Designing a minibinder for the UPF0434 protein KDJ45_01470

The target is the UPF0434 protein KDJ45_01470, from Alphaproteobacteria.

Target sequence: MGEDTSRENKNEGVVEVPPPASEPAPRELDPRLLAMLACPVSKRPLNYDRQRQELVSKAARLAFPIRDGVPLLTLDSARHLDE

Starting binder sequence: SAEEFVEVLKDMSPKQLRKYRQVIAENIRIMLDALSKEERKRIIKKFRKVLARAGDPFFEEFLKNA

Predicted complex (target, then binder):
């Protein structure tokens, strides 16, 4: 059962040339895309926290994580800012 | 605005569109919810054209249900 899923995730051997160390910055979103993102709860703009790798919604008091350069804009993924 | 977001997406490569597809779709949904029905239909056509470059059925399914 589990072995079938690993074959579907095996795109490393057939993909184009894997990039060397020249792509360490893919963890950052395109700044133009970042500037246009809105909080799914408050509908207000998000603030990028580079240190924490989060998009912060002060209005909703939530911080949405950025995982592997991709924001996770779901409530289940969000950290609450009530501290 | 939604039209500004279309311009941002035009400059993204197909790989970038696929990589950020869920974030793009969620942001589009928020923008569409703020529009009238007529503006929504017009803007969806623009997003469909720009996002077709991704070659990802995710966007077609999203826009059909938007």
């Amino acid at each position: 059962m589990g072995e079938d899923t690993s074959r579907e995730n095996k795109n490393e051997g057939v993909v184009e040339v894997p990039p060397p160390a020249s792509e360490p910055a893919p963890r950052e979103l395109d700044p133009r895309l970042l500037a246009m993102l809105a909080c799914p709860v408050s509908k207000r703009p998000l603030n990028y926290d580079r240190q924490r790798q989060e998009l912060v919604s002060k209005a909703a008091r939530l911080a949405f994580p950025i995982r592997d350069g991709v924001p996770l804009l779901t409530l289940d993924s969000a950290r609450h800012l009530d501290e | 605005s939604a039209e500004e977001f279309v311009e941002v997406l035009k400059d993204m490569s197909p790989k970038q569109l696929r990589k950020y597809r869920q974030v793009i779709a969620e942001n589009i949904r928020i923008m569409l919810d703020a529009l009238s029905k007529e503006e929504r239909k017009r803007i969806i056509k623009k997003f469909r054209k720009v996002l077709a470059r991704a070659g990802d059925p995710f966007f077609e399914e999203f826009l059909k249900n938007a």

All structures and binding effects described here are computed rather than measured, so however reasonable they look, they remain predictions.

Problem: The binder's Y20, in its second helix, rests against target residues L29, L33 and V70. What does Y20Q do?

Solution: The modelled interaction gets stronger, and this candidate becomes the parent sequence, the basis for further substitutions. Q20 keeps those contacts and adds a hydrogen bond to the backbone of target G69, so its slim amide may suit a spot where greasy side chains border exposed backbone. Elsewhere, binder E4 meets target M36 and binder V8 and M12 meet target L33, while binder I30 leaves target P40.

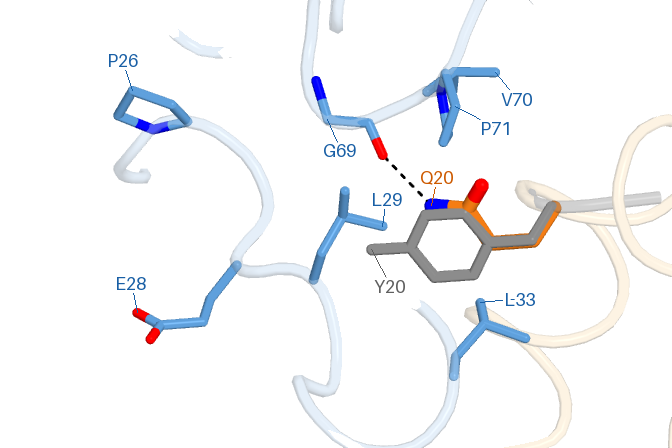
Y20Q near target L29, L33, G69 and V70, with the old side chain gray, the new one orange and target residues blue. Here and below, any dashes link polar atoms that lie close in one sampled model; the text follows the consensus of the predictions, so the two can differ.

Problem: D11, in the binder's first helix, lies against target R32 and forms a salt bridge with it. How does D11Q fare?

Solution: It comes out far behind in the prediction, and the binder has no reliable placement. Glutamine can form hydrogen bonds but is neutral, which suggests that a negative charge opposite the arginine matters.

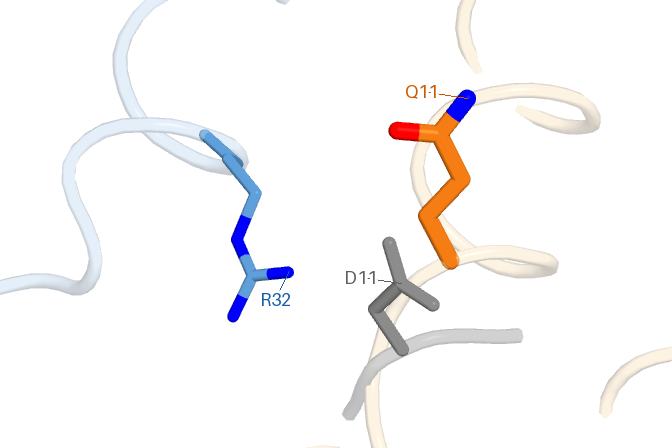
D11Q beside target R32.

Problem: Binder F5, in the first helix, touches target L33 and M36, while binder Q20 meets target L29, L33, V70 and the G69 backbone. What happens with F5L and Q20T together?

Solution: The pair is expected to hurt badly. No convincing complex emerges. Leucine lacks the broad ring and threonine may be too short to reach the target backbone, but either substitution could be responsible.

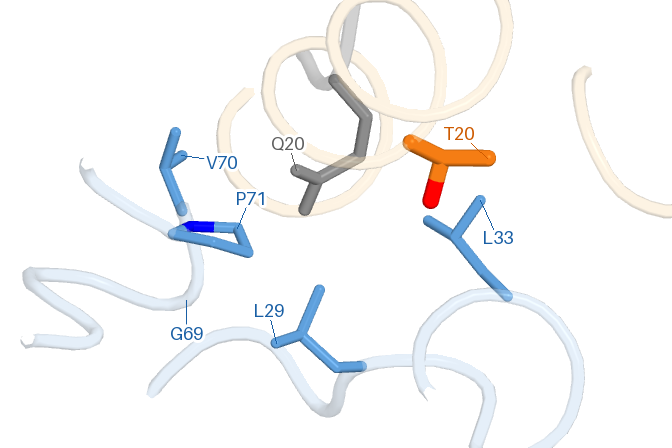
Q20T, laid onto the earlier design's pose, near target L29, L33, G69 and V70.

Problem: Along the second helix from Q20 and its bond to target G69, binder I30 touches target A38 and K43. What comes of combining Q20I with I30V?

Solution: The modelled interaction gets much weaker. The binder sits differently, with I20 touching only target V70 and V30 making no lasting contact. Losing the amide at one position and some reach at the other may both contribute.

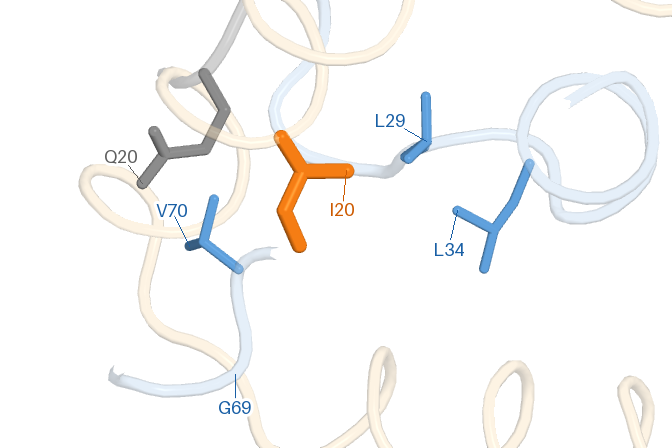
Q20I, with the old binder laid onto the new pose, near target L29, L34, G69 and V70.

Problem: V8, in the binder's first helix, nestles among target R32, L33 and M36. What is the effect of V8M?

Solution: This candidate falls far behind in the prediction. Its position on the target is uncertain, perhaps because the longer methionine cannot fit where compact valine does.

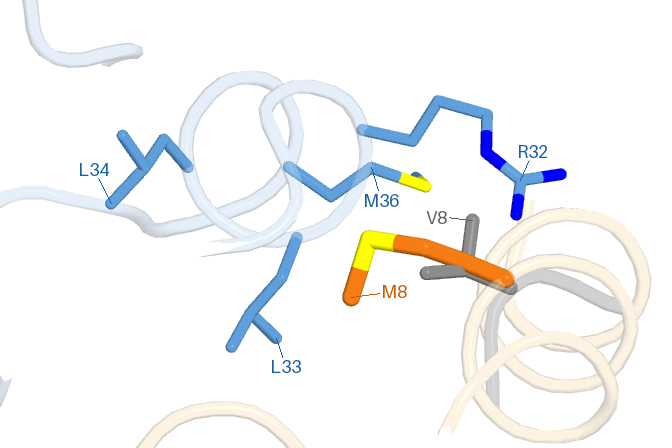
V8M, laid onto the earlier design's pose, beside target R32, L33 and M36.

Problem: Q16, early in the binder's second helix, only grazes target E28. What does Q16S change?

Solution: The prediction is about level, and the parent sequence stays. S16 has no consistent partner, while binder V23 picks up target L73. The glutamine probably contributes little to begin with.

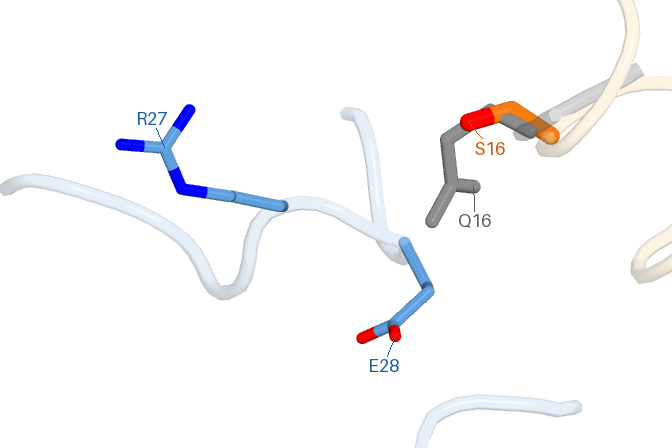
Q16S near target R27 and E28.

Problem: The ring of binder F5 lies against target L33 and M36. How does F5M do?

Solution: It is expected to hurt a great deal, and leaves no dependable binding arrangement. Methionine is hydrophobic too, so the ring's flat, rigid shape seems to matter beyond its greasiness.

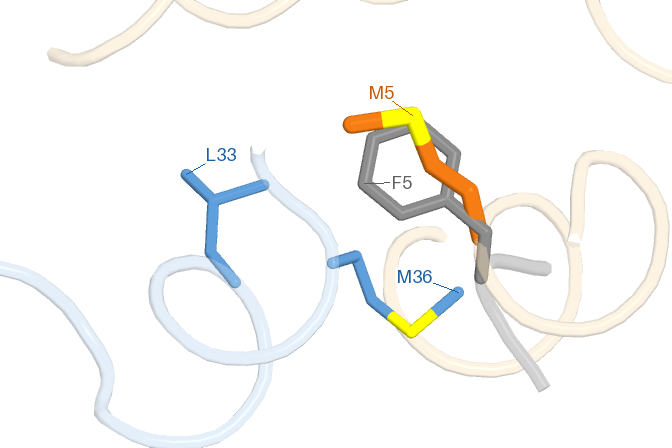
F5M beside target L33 and M36.

Problem: Binder V23, within the second helix, touches target P71. What follows from V23P?

Solution: The candidate comes out ahead in the prediction, and P23 joins Q20 in the parent sequence. Proline keeps target P71 and also meets L37 and V70. It usually strains a helix because it lacks a backbone hydrogen bond donor, but here its compact ring may fit the hydrophobic patch well enough to offset that cost.

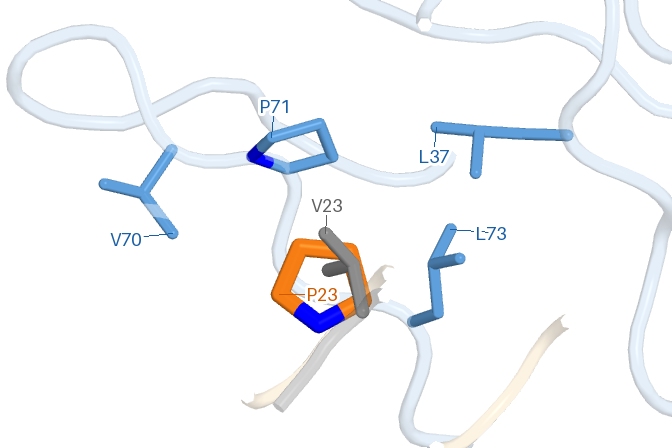
V23P among target L37, V70, P71 and L73.

Problem: Binder D11 pairs with target R32, and binder Q16 brushes target E28. What do D11I and Q16K do together?

Solution: They make the modelled interaction much weaker. I11 still touches target R32 and K16 forms a salt bridge with target D30, but the binder shifts and its K19 loses a hydrogen bond to the backbone of target D68. As with D11Q, losing the original charge pair may be costly, though K16 could share the blame.

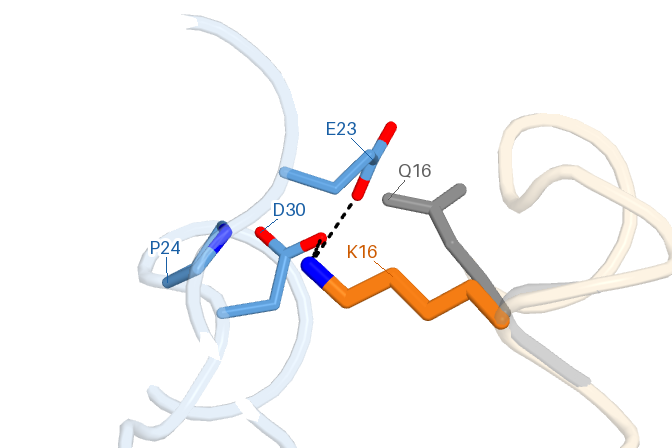
Q16K, with the old binder laid onto the new pose, near target E23, P24 and D30.

Problem: Binder I30 sits against target A38 and K43. Where does I30W land?

Solution: It lands behind the parent sequence in the prediction. W30 touches the same residues, so the contacts do not explain the loss. An aromatic ring may suit this loop surface less well than a branched aliphatic chain.

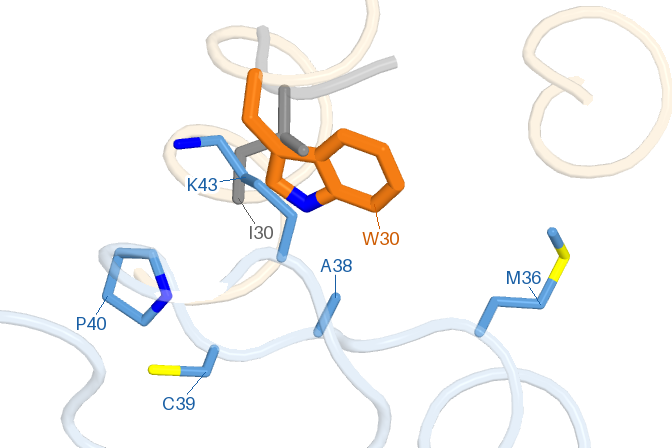
I30W beside target A38, P40 and K43.

Problem: E4, near the start of the binder's first helix, leans on target M36. What happens with E4I?

Solution: The substitution is expected to hurt severely. The binder adopts another orientation, with I4 against target D30, R32 and L33. A hydrophobic residue here may encourage a different, poorer arrangement.

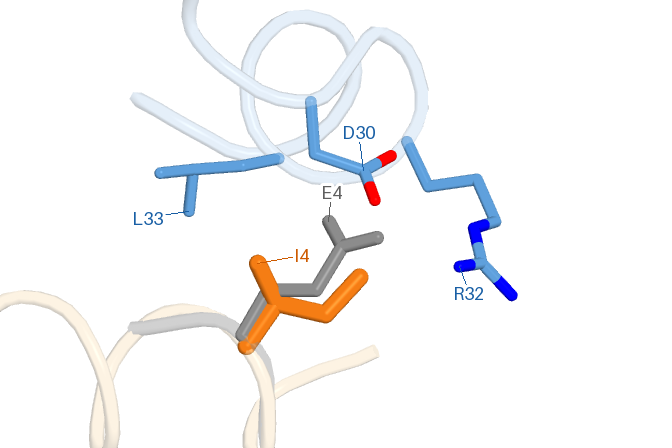
E4I, with the old binder laid onto the new pose, near target D30, R32 and L33.

Problem: Binder E4 touches target M36, while binder Q20 now bonds to the backbone of target E28 and G69 and touches L33 and V70. How do E4D and Q20W fare together?

Solution: The prediction puts them far behind. D4 keeps target M36, and W20 covers target L29, L33, V70 and P71 without the hydrogen bonds. Binder K19 gains contact with target D68, binder Q22 touches target L73 and bonds to its backbone, and binder V8 loses target R32. The added contacts may not compensate for glutamine's bonds, although the two substitutions cannot be judged separately.

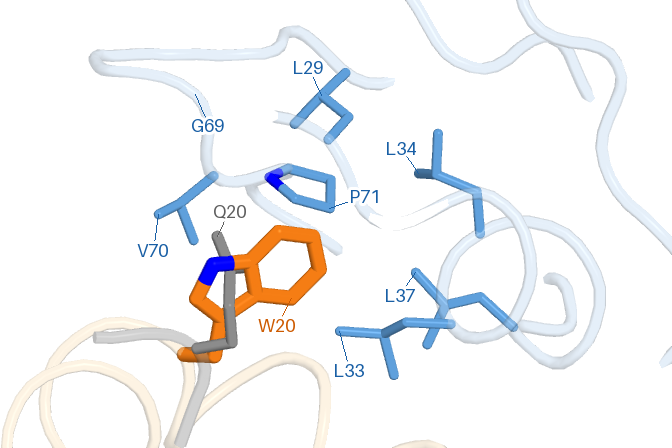
Q20W among target L29, L33, V70 and P71.

Problem: Binder F5 still contacts target L33 and M36. What does F5V do?

Solution: The modelled interaction weakens sharply, with no settled placement for the binder. Valine is small and a poor helix former, and together with F5M this points to a need for phenylalanine's broad ring.

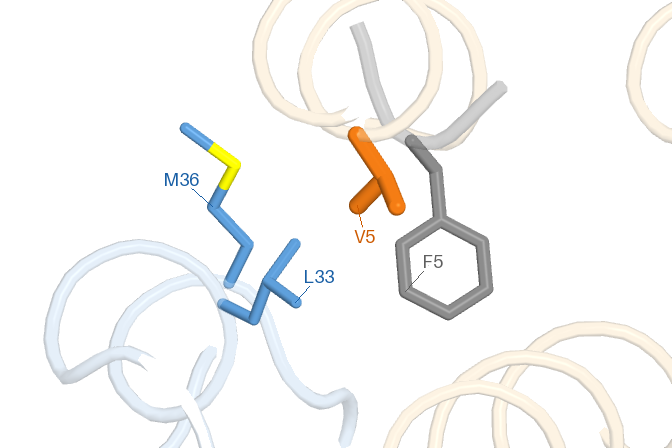
F5V beside target L33 and M36.

Problem: With binder I30 resting on target A38 and K43, what is the effect of I30F?

Solution: It is expected to hurt greatly, and the complex cannot be modelled with confidence. Phenylalanine is smaller than tryptophan yet fares worse, so size alone is not the explanation. Shape may be what favors isoleucine.

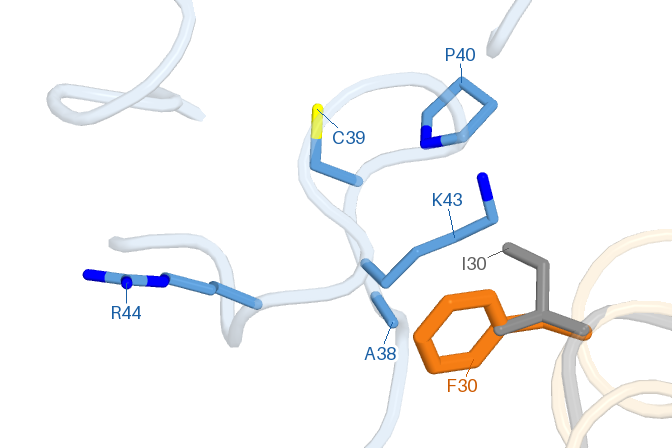
I30F, laid onto the earlier design's pose, near target A38, P40 and K43.

Problem: Binder E4 lies alongside target M36. How does E4L compare?

Solution: It trails far behind in the prediction and yields no trustworthy pose. Leucine is comfortable in helices, so the likelier fault it shares with isoleucine is the loss of glutamate's charged, water-friendly tip.

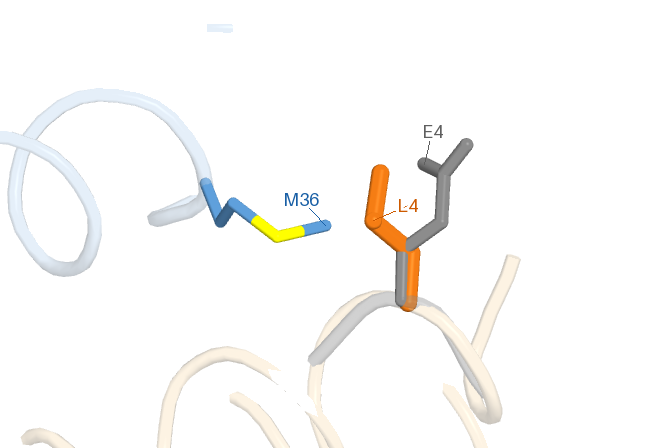
E4L, laid onto the earlier design's pose, beside target M36.

Problem: In the binder's second helix, K15 has no regular target partner, while N27 touches target L37 and hydrogen bonds to the backbone of M36 and A38. What comes of K15R with N27Q?

Solution: The pair is expected to help, and both enter the parent sequence. R15 also lacks a regular partner, Q27 repeats the asparagine's contacts, and binder I24 now reaches target L33. Glutamine favors helices more than asparagine does and may offer the same bonds from a steadier frame, but neither substitution can be credited alone.

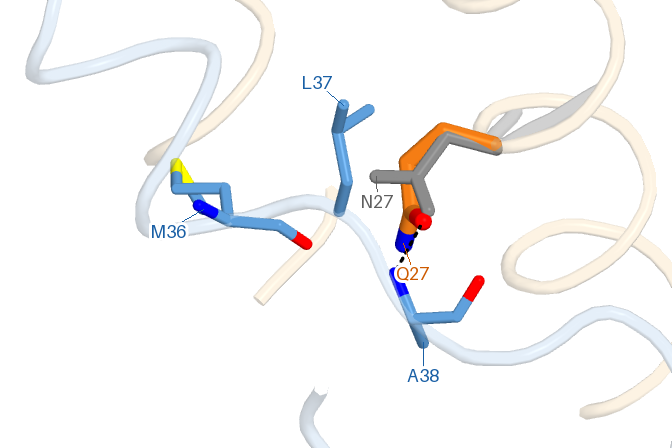
N27Q beside target M36, L37 and A38.

Problem: Binder Q16 now hydrogen bonds to the backbone of target R27. What does Q16H do?

Solution: The modelled interaction is essentially unchanged, so Q16 stays. H16 trades the bond for contact with target E28, which also forms a salt bridge with binder R15. The gains and loss may roughly cancel.

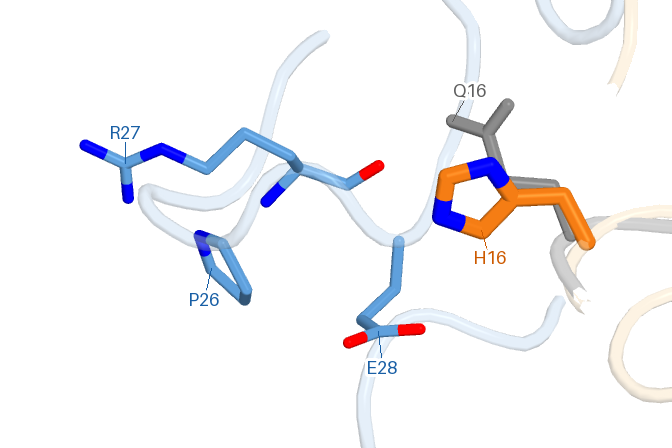
Q16H near target P26, R27 and E28.

Problem: E26, in the binder's second helix, touches target P40 and L73. How does E26I fare?

Solution: It comes out ahead in the prediction and is kept. I26 touches only target L73, so the gain does not come from extra partners. A hydrophobic side chain probably makes a better neighbor for leucine than a charged one does.

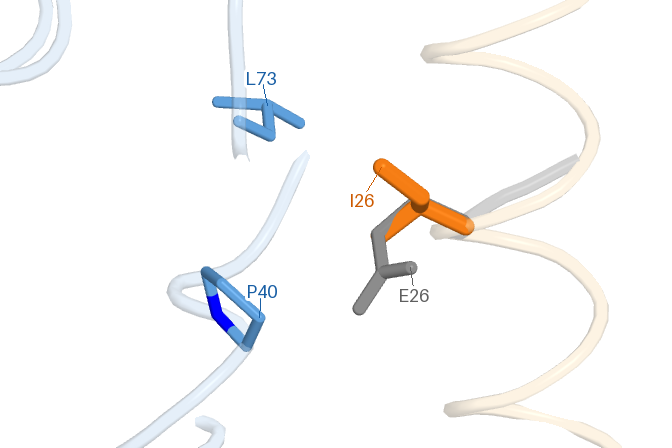
E26I beside target P40 and L73.

The best design overall carries K15R, Y20Q, V23P, E26I and N27Q. It is far ahead of the starting binder in the prediction, and its interface is modelled with confidence.

Final binder sequence: SAEEFVEVLKDMSPRQLRKQRQPIAIQIRIMLDALSKEERKRIIKKFRKVLARAGDPFFEEFLKNA

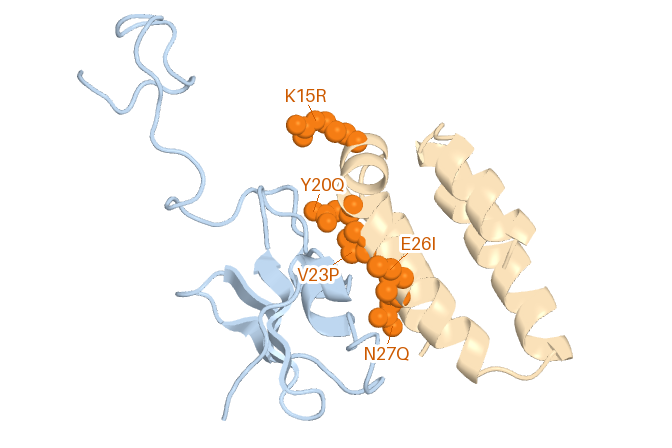
The final complex, with the target pale blue, the binder pale orange and side chains that differ from the start as orange spheres.

The predictions favor a binder that covers this target's hydrophobic side chains while offering amides to its exposed backbone. Opposite the target's helical R32, L33 and M36, they prefer glutamate at binder position 4, phenylalanine at 5, compact valine at 8 and a negative charge at 11.

Along the target's loops, they favor glutamine at binder position 20 for the backbone of target E28 and G69, and an amide at 27 for the backbone of target A38. Modest hydrophobic side chains complete the surface: proline at 23 against target L37, V70 and P71, isoleucine at 26 against target L73, and isoleucine at 30 against target A38, P40 and K43. Binder position 16 is more forgiving, accepting serine or histidine.

The changes to avoid in the binder, by these predictions, are aliphatic replacements for E4, removing the ring at 5, lengthening V8, neutralizing D11 and putting an aromatic ring at 30. Replacing Q20 also looks risky, although its threonine, isoleucine and tryptophan variants each come with a second substitution.